# Exploring a nanobody against a Chloroflexota NUDIX hydrolase

The target is a NUDIX hydrolase from Chloroflexota.

Target sequence: MNPKSDQRIDDQERYLVVPRTLVFLFDEQDRVLLLKGAENKIRWAGLYNGIGGHVERGEDIIDAAYRELQEEAGISDVDLYFCCQITIDVSEQVGVMIFVFKGDCLNHKFTESPEGTLSWVHLDEIKSKPVVEDLPVLIPLIKAHKPTSPIIVGKYRYNKNGDLETLFR

Starting nanobody: QVQLVETGGGLVQAGGSLRLSCATSGFLAAVRIAGWYRQAPGKERELVASITSGGTTKYADSVKGRFTISRDNAKNTISLEMNSLKPDDTAVYYCNIIPRFSGGGENWGQGTQVTVSS

The predicted pose of the binder on its target:
Amino acid sequence: MNPKSDQRIDDQERYLVVPRTLVFLFDEQDRVLLLKGAENKIRWAGLYNGIGGHVERGEDIIDAAYRELQEEAGISDVDLYFCCQITIDVSEQVGVMIFVFKGDCLNHKFTESPEGTLSWVHLDEIKSKPVVEDLPVLIPLIKAHKPTSPIIVGKYRYNKNGDLETLFR
Amino acid sequence: QVQLVETGGGLVQAGGSLRLSCATSGFLAAVRIAGWYRQAPGKERELVASITSGGTTKYADSVKGRFTISRDNAKNTISLEMNSLKPDDTAVYYCNIIPRFSGGGENWGQGTQVTVSS
Repeated sequence: MNPKSDQRIDDQERYLVVPRTLVFLFDEQDRVLLLKGAENKIRWAGLYNGIGGHVERGEDIIDAAYRELQEEAGISDVDLYFCCQITIDVSEQVGVMIFVFKGDCLNHKFTESPEGTLSWVHLDEIKSKPVVEDLPVLIPLIKAHKPTSPIIVGKYRYNKNGDLETLFR
Repeated sequence: QVQLVETGGGLVQAGGSLRLSCATSGFLAAVRIAGWYRQAPGKERELVASITSGGTTKYADSVKGRFTISRDNAKNTISLEMNSLKPDDTAVYYCNIIPRFSGGGENWGQGTQVTVSS
């Protein structure tokens, strides 16, 4: 029995997930570091999002979070901790599993990414900026999370009317 | 992983019509923006048309009045109706989706060739 059969990965009925990371850094002025996609790139919508991306082969989620932060913002001197895990079904058989990390950044330096524009956004301004749909709900939860708190577990779905439904525990 | 498959390309004479279809294995309800891009040889990829989850459309000036984008969330399909085709419309056409949630990545299809002969 090979490793795939032993773990039943070959089973076409198995629900599979694509692991991704999402990193939010906060400063002393109640600002969060966000990335707005470049107008001339794949992210042409021009929305603000957190820093993140796929977990690559051979990485754990911590490796991936630090790699994405370095690649997208040139930041490596921040302690990250895992605080929230979100699952979203994107088809009948496939979901996205997002591992959310928080860090506090006292050094406001970053290196601009060719993928977009980084900026520190005040928490009071989130609702007035073109942000990805879940950020007005997610960012306050992450901001309030403390290292001693239980991991937040989230489930997202879009109902028949297209409304985002979030459940956090 | 979510897949996008473009169909409906081909060879057509100027003035003709084609309908492109993009079938997605994922739920379009989770998609904020779906779009069609095209790339002619030696040129950069350009937006042709896009449609939001709320139904708002945008078109490149070069295709306004000739092309119509639509989405069918129940069928997980994005379509591009192309009328009054011109040789300048010759390109590979790509379907693209951008998710509605943070942490999601955008997805692209492999493209379908449209060739408009004079």

Every structure and outcome here is a computed prediction, not a measurement.

## Round 1: G54R and F101W

The G54R/F101W variant is predicted to bind worse than its parent, the starting design, and is dropped. In the parent, Gly54 in CDR2 has no stable contact with the target, while Phe101 in CDR3 nestles against the target's Ile88, Val90, Val96, Ile98 and Tyr156.

The variant cannot be placed reliably on the target, so its contacts are unknown. Tryptophan may fit this hydrophobic patch less well than phenylalanine, but either replacement could be responsible.

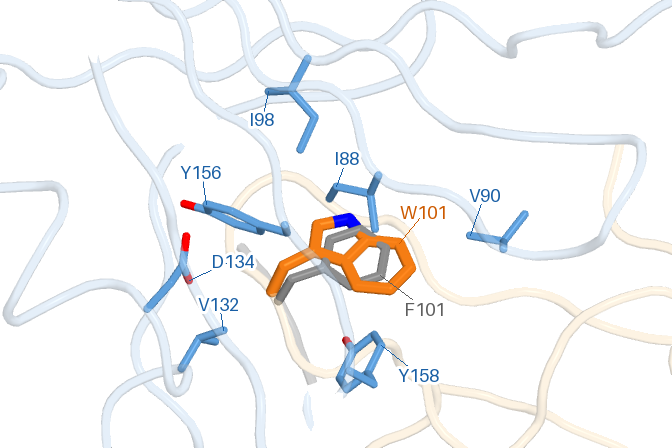
F101W, with the old side chain in gray, the new one in orange and target residues, including Ile88, Val90, Ile98 and Tyr156, in blue. Here and below, any dashes link polar atoms that lie close in one sampled model; the text counts only contacts that most of the models share.

## Round 2: S50P

The S50P change hurts predicted binding, so the parent stays. Ser50, in CDR2, rests against the target's Trp44. Proline removes a hydroxyl and restricts the backbone, but this variant settles into no clear binding arrangement, leaving no contacts to explain the loss.

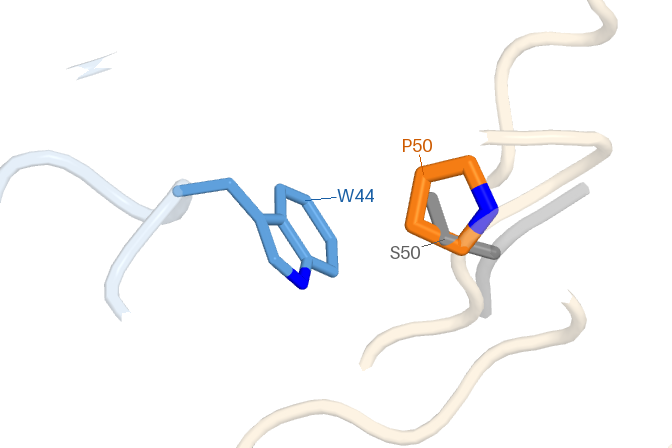
S50P beside the target's Trp44, with the variant laid onto the parent's pose.

## Round 3: R100Q and F101I

The R100Q/F101I pair is predicted to reduce affinity and is set aside. In the parent's CDR3, Arg100 forms a salt bridge with the target's Glu133, lies against its Tyr158 and hydrogen-bonds to the backbone of its Gly162. Next door, Phe101 occupies the hydrophobic patch.

Glutamine cannot form a salt bridge, and isoleucine swaps a flat ring for a smaller, branched chain. Both are plausible costs, though the variant's position is uncertain and this round cannot separate them.

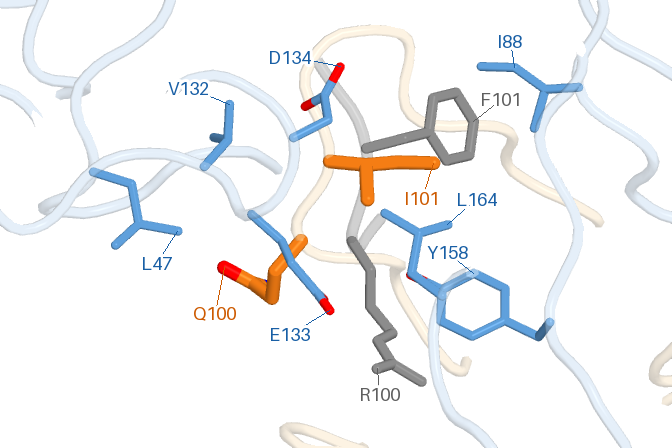
R100Q and F101I, with target residues including Ile88, Glu133, Asp134 and Tyr158.

## Round 4: A30Y

Carrying A30Y, the nanobody is expected to bind more strongly, and it becomes the new parent. Ala30, in CDR1, touches only the target's Tyr158. Tyrosine keeps that contact and also reaches the target's Ile88 and Arg157. Elsewhere, the binder's Glu106 comes to rest against the target's Arg43.

The likely explanation is that a broad ring covers a stretch of the target's strands that a methyl group cannot reach.

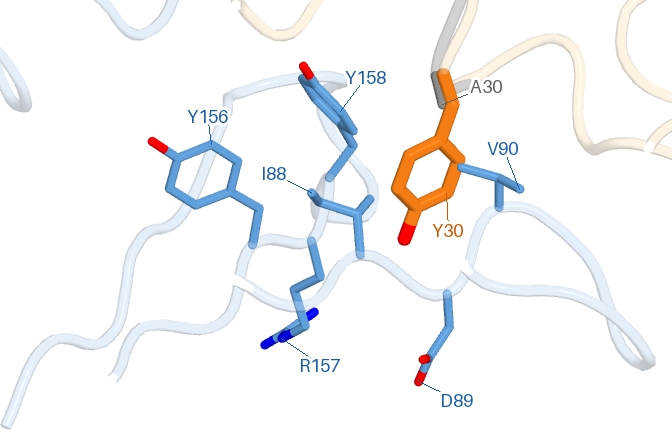
A30Y, with target residues including Ile88, Arg157 and Tyr158.

## Round 5: R32E

The predicted effect of R32E is stronger binding, so it is carried forward with A30Y. Arg32, in CDR1, leans on the target's Leu47. Glu32 instead sits near the target's Glu133, another negative charge, and the binder's Ser102 loses touch with the target's Val132. Neither shift looks favorable, so the contacts do not explain this gain.

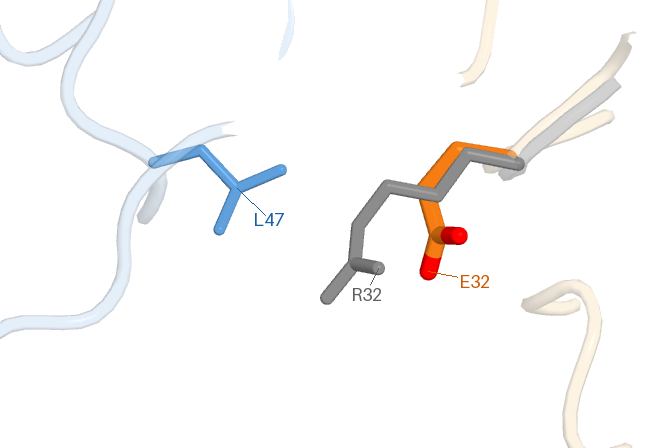
R32E beside the target's Leu47.

## Round 6: F101L

The F101L variant shows sharply reduced binding in the prediction and is discarded. Leu101 still touches the target's Ile88, but trades its Val90, Val96, Ile98 and Tyr156 for Asp134, Tyr158 and Leu164. The binder's Tyr30 also loses contact with the target's Val90 and Arg157, although Arg100 in CDR3 gains a backbone hydrogen bond to the target's Glu133.

This round isolates position 101, and it suggests that being hydrophobic is not enough. The patch seems to need the size and flat shape of phenylalanine, which also fits the variants containing tryptophan and isoleucine.

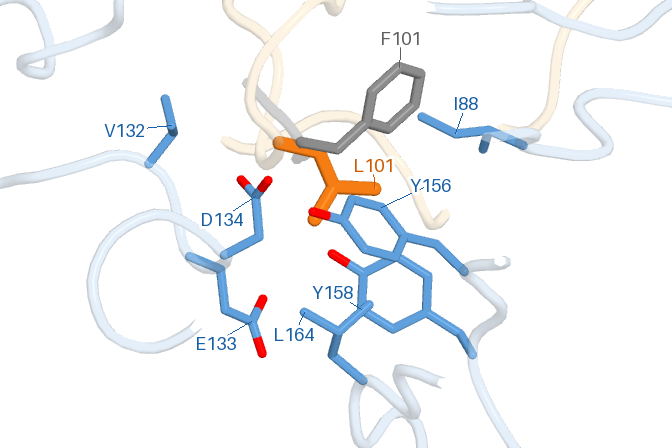
F101L, with target residues including Ile88, Asp134, Tyr156, Tyr158 and Leu164.

## Round 7: G103E and G105T

The G103E/G105T variant is predicted to bind far worse than the parent and is dropped. Both glycines lie in CDR3 near the target's Arg20: Gly103 hydrogen-bonds to it through the backbone, and Gly105 only grazes it.

No dependable complex emerges for the variant. Glycine fits tight spaces and allows unusual backbone angles, so added side chains may crowd or reshape the loop, but the loss cannot be assigned to either position.

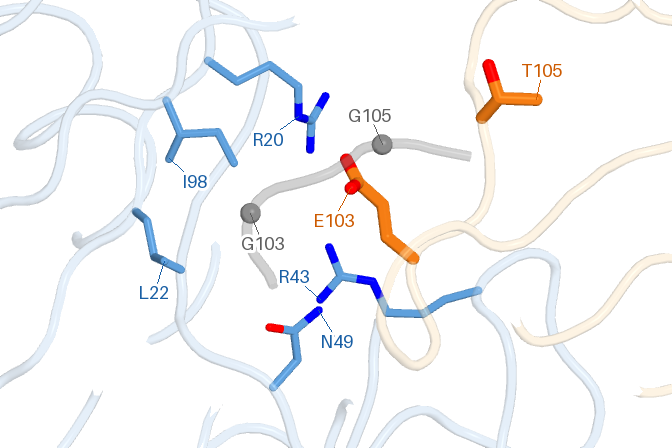
G103E and G105T laid onto the parent's pose, with target residues including Arg20, Leu22 and Asn49.

## Round 8: G103D

The G103D change hurts predicted binding badly, and the parent stands. An aspartate near the target's positive Arg20 might seem a good match, yet where Gly103 makes a backbone hydrogen bond to that arginine, the variant has no well-defined placement at all.

A replacement at position 103 alone is therefore enough for a large loss. Glycine's small size or backbone freedom probably matters more here than an opposite charge.

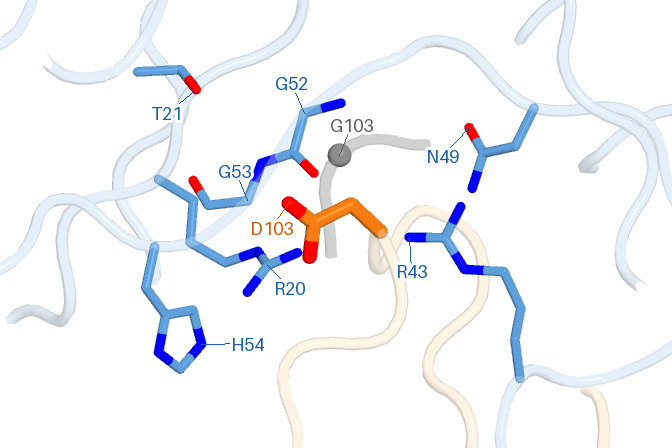
G103D laid onto the parent's pose, with target residues including Arg20, Asn49, Gly52 and Gly53.

## Round 9: S50P and P99W

The S50P/P99W pair is predicted to enhance affinity, and both replacements join the parent. Beforehand, neither Ser50 in CDR2 nor Pro99 in CDR3 holds a consistent contact. Now Pro50 sits against the target's Trp44, and Trp99 against its Val90. The binder's Phe27 also gains contact with the target's Asp89, while its Tyr37 and Ser102 add hydrogen bonds to the target's Ile42 backbone and Asn49, respectively.

Both new side chains bring nonpolar surface to nonpolar partners. Since S50P alone is unfavorable in round 2, it is tempting to credit Trp99. However, the parent has changed since then, and P99W is not tested alone, so the gain belongs to the pair.

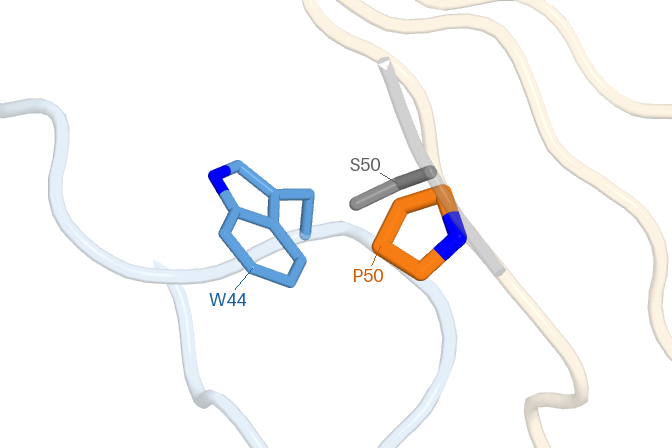
S50P beside the target's Trp44.

## Round 10: P50E and G103R

Carrying P50E and G103R, the nanobody is expected to be a far weaker binder, and neither is kept. Glu50 gives up proline's contact with the target's Trp44 and merely brushes its Arg43. Arg103 keeps the backbone hydrogen bond to the target's Arg20 and reaches much further, touching its Leu22 and the stretch from Asn49 to Gly52, adding hydrogen bonds and forming a salt bridge with its Glu72.

More contacts need not mean a better design. Burying a bulky, charged arginine may cost more than it returns, or the damage may come from putting glutamate at position 50.

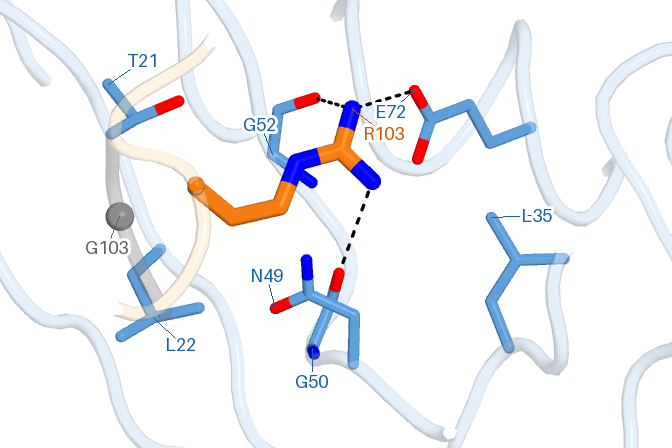
G103R, with target residues including Leu22, Asn49, Gly50, Gly52 and Glu72.

## Round 11: A29R

The predicted effect of A29R is binding that is neither stronger nor weaker, so the parent is retained. Ala29, in CDR1, has no lasting contact, whereas Arg29 hydrogen-bonds to the backbone of the target's Tyr158 and Asn159.

Other contacts shift both ways. For example, the binder's Ile33 and Leu47 meet the target's Ile42, while its Phe27 and Pro50 part from the target's Asp89 and Trp44. The gains and losses may simply cancel.

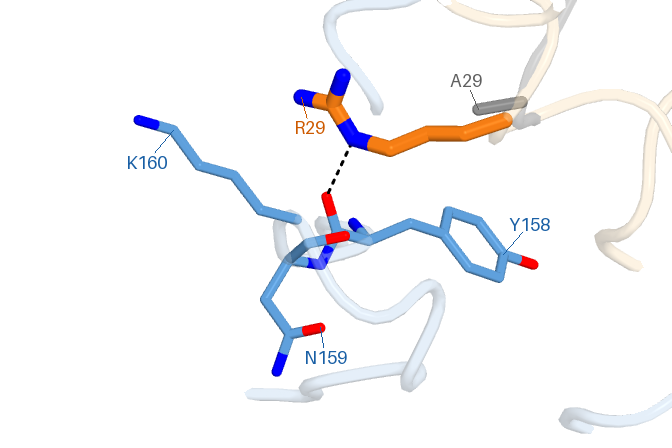
A29R, with the target's Tyr158, Asn159 and Lys160.

## Round 12: R100M

The R100M variant shows greatly reduced computed binding and is rejected. Methionine still lies against the target's Tyr158 and makes a backbone hydrogen bond with its Glu133. Gone are arginine's salt bridge to that glutamate and its hydrogen bond to the target's Gly162. The binder's Ser102 and Trp108 lose contacts too.

Because methionine preserves the packing on the tyrosine, arginine's charged, hydrogen-bonding tip is probably what matters. The loss with R100Q/F101I is consistent with that.

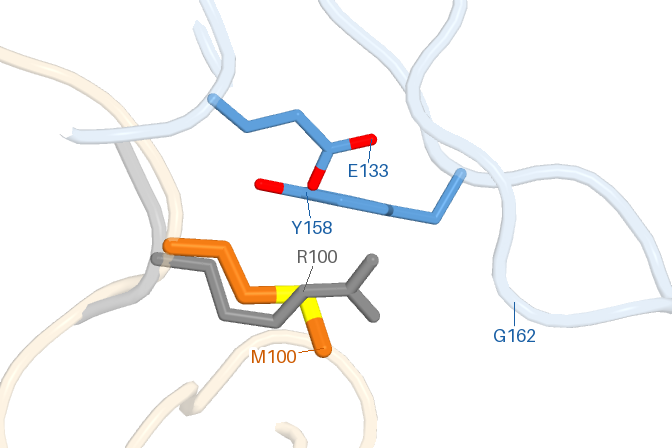
R100M, with the target's Glu133, Tyr158 and Gly162.

## Round 13: I98A

The I98A replacement is predicted to be affinity-neutral and is not carried forward. The binder's Ile98, in CDR3, rests on the target's Arg43, while alanine only skims the neighboring Trp44. The binder's Ser102 also loses its links to the target's Asn49 and Val132. These contacts apparently contribute little.

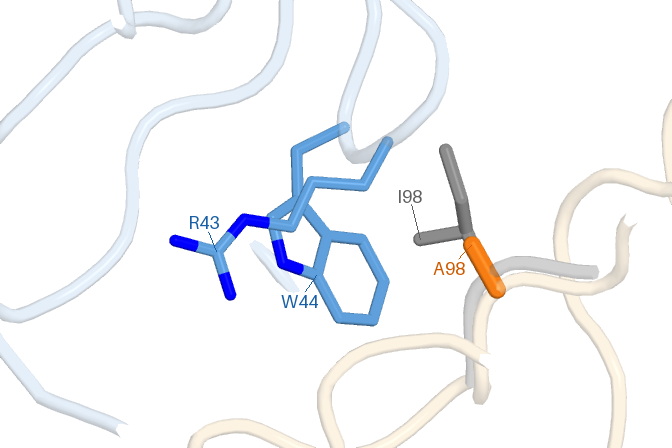
The binder's I98A, with the target's Arg43 and Trp44.

## Round 14: I33A and G105L

The I33A/G105L variant is predicted to bind worse and is dropped. In CDR1, Ala33 still touches the target's Trp44, as isoleucine does. In CDR3, Leu105 meets the target's Gly53 in place of glycine's faint contact with its Arg20.

Alanine may cover the tryptophan less well, or leucine may disturb the glycine-rich loop. The two effects cannot be told apart.

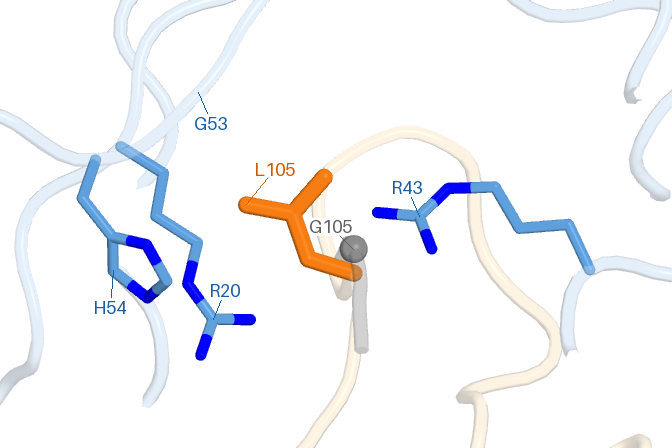
G105L, with the target's Arg20, Arg43, Gly53 and His54.

## Round 15: Y30A

The Y30A change hurts predicted binding, so tyrosine stays. In this parent, Tyr30 lies across the target's Ile88, Val90 and Tyr158 and hydrogen-bonds to the backbone of the last. Alanine keeps only the packing on Tyr158, and the binder's Gly104 loses its backbone hydrogen bond to the target's Arg20.

This reversal of round 4 suggests that the ring's reach still matters after the intervening replacements.

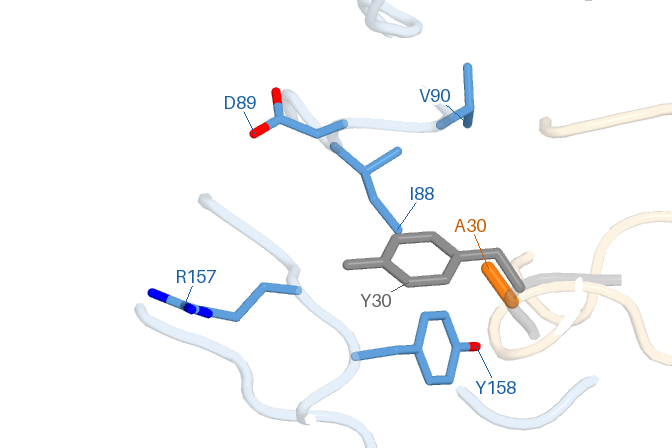
Y30A, with target residues including Ile88, Val90 and Tyr158.

## The final design: A30Y, R32E, S50P and P99W

The best design is the parent established in round 9, which is predicted to bind far better than the starting nanobody, with a confidently modelled interface.

Final sequence: QVQLVETGGGLVQAGGSLRLSCATSGFLAYVEIAGWYRQAPGKERELVAPITSGGTTKYADSVKGRFTISRDNAKNTISLEMNSLKPDDTAVYYCNIIWRFSGGGENWGQGTQVTVSS

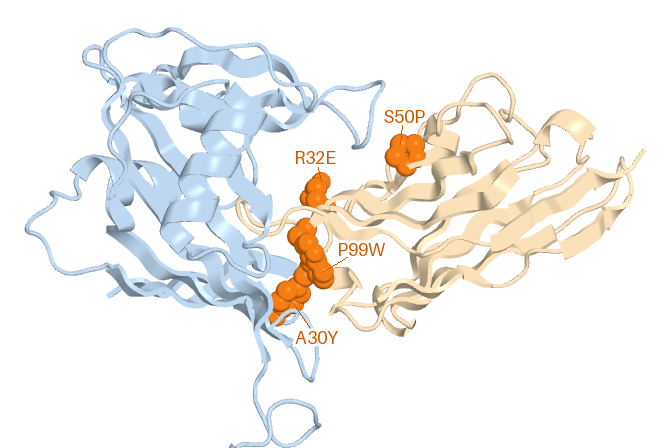
The final complex, with the target in pale blue, the binder in pale orange and the side chains that differ from the start as orange spheres.

## What this target wants from a binder

The predictions favor a CDR3 built around Arg100 and Phe101: a positive, hydrogen-bonding side chain for the target's Glu133 and Gly162, and a phenyl ring for its hydrophobic patch around Ile88, Val90 and Tyr156. The loop continues through Ser102, which hydrogen-bonds to the target's Asp134, into Gly103 and Gly104, whose backbones engage its Arg20.

In CDR1, tyrosine is favored over alanine at position 30, while Phe27 lines the target from Asp89 to Glu92. The binder's Ile33, Pro50 and Lys58 gather around the target's Trp44, and framework residues Tyr37 and Trp108 meet its Ile42. Pro50 is favored together with Trp99, and glutamate is preferred to arginine at position 32 for reasons the contacts leave open. Binder positions 29 and 98 tolerate the replacements tried.

The predictions argue most strongly against removing the charge of Arg100, replacing Phe101 even with another hydrophobic residue, or giving Gly103 a charged side chain of either sign.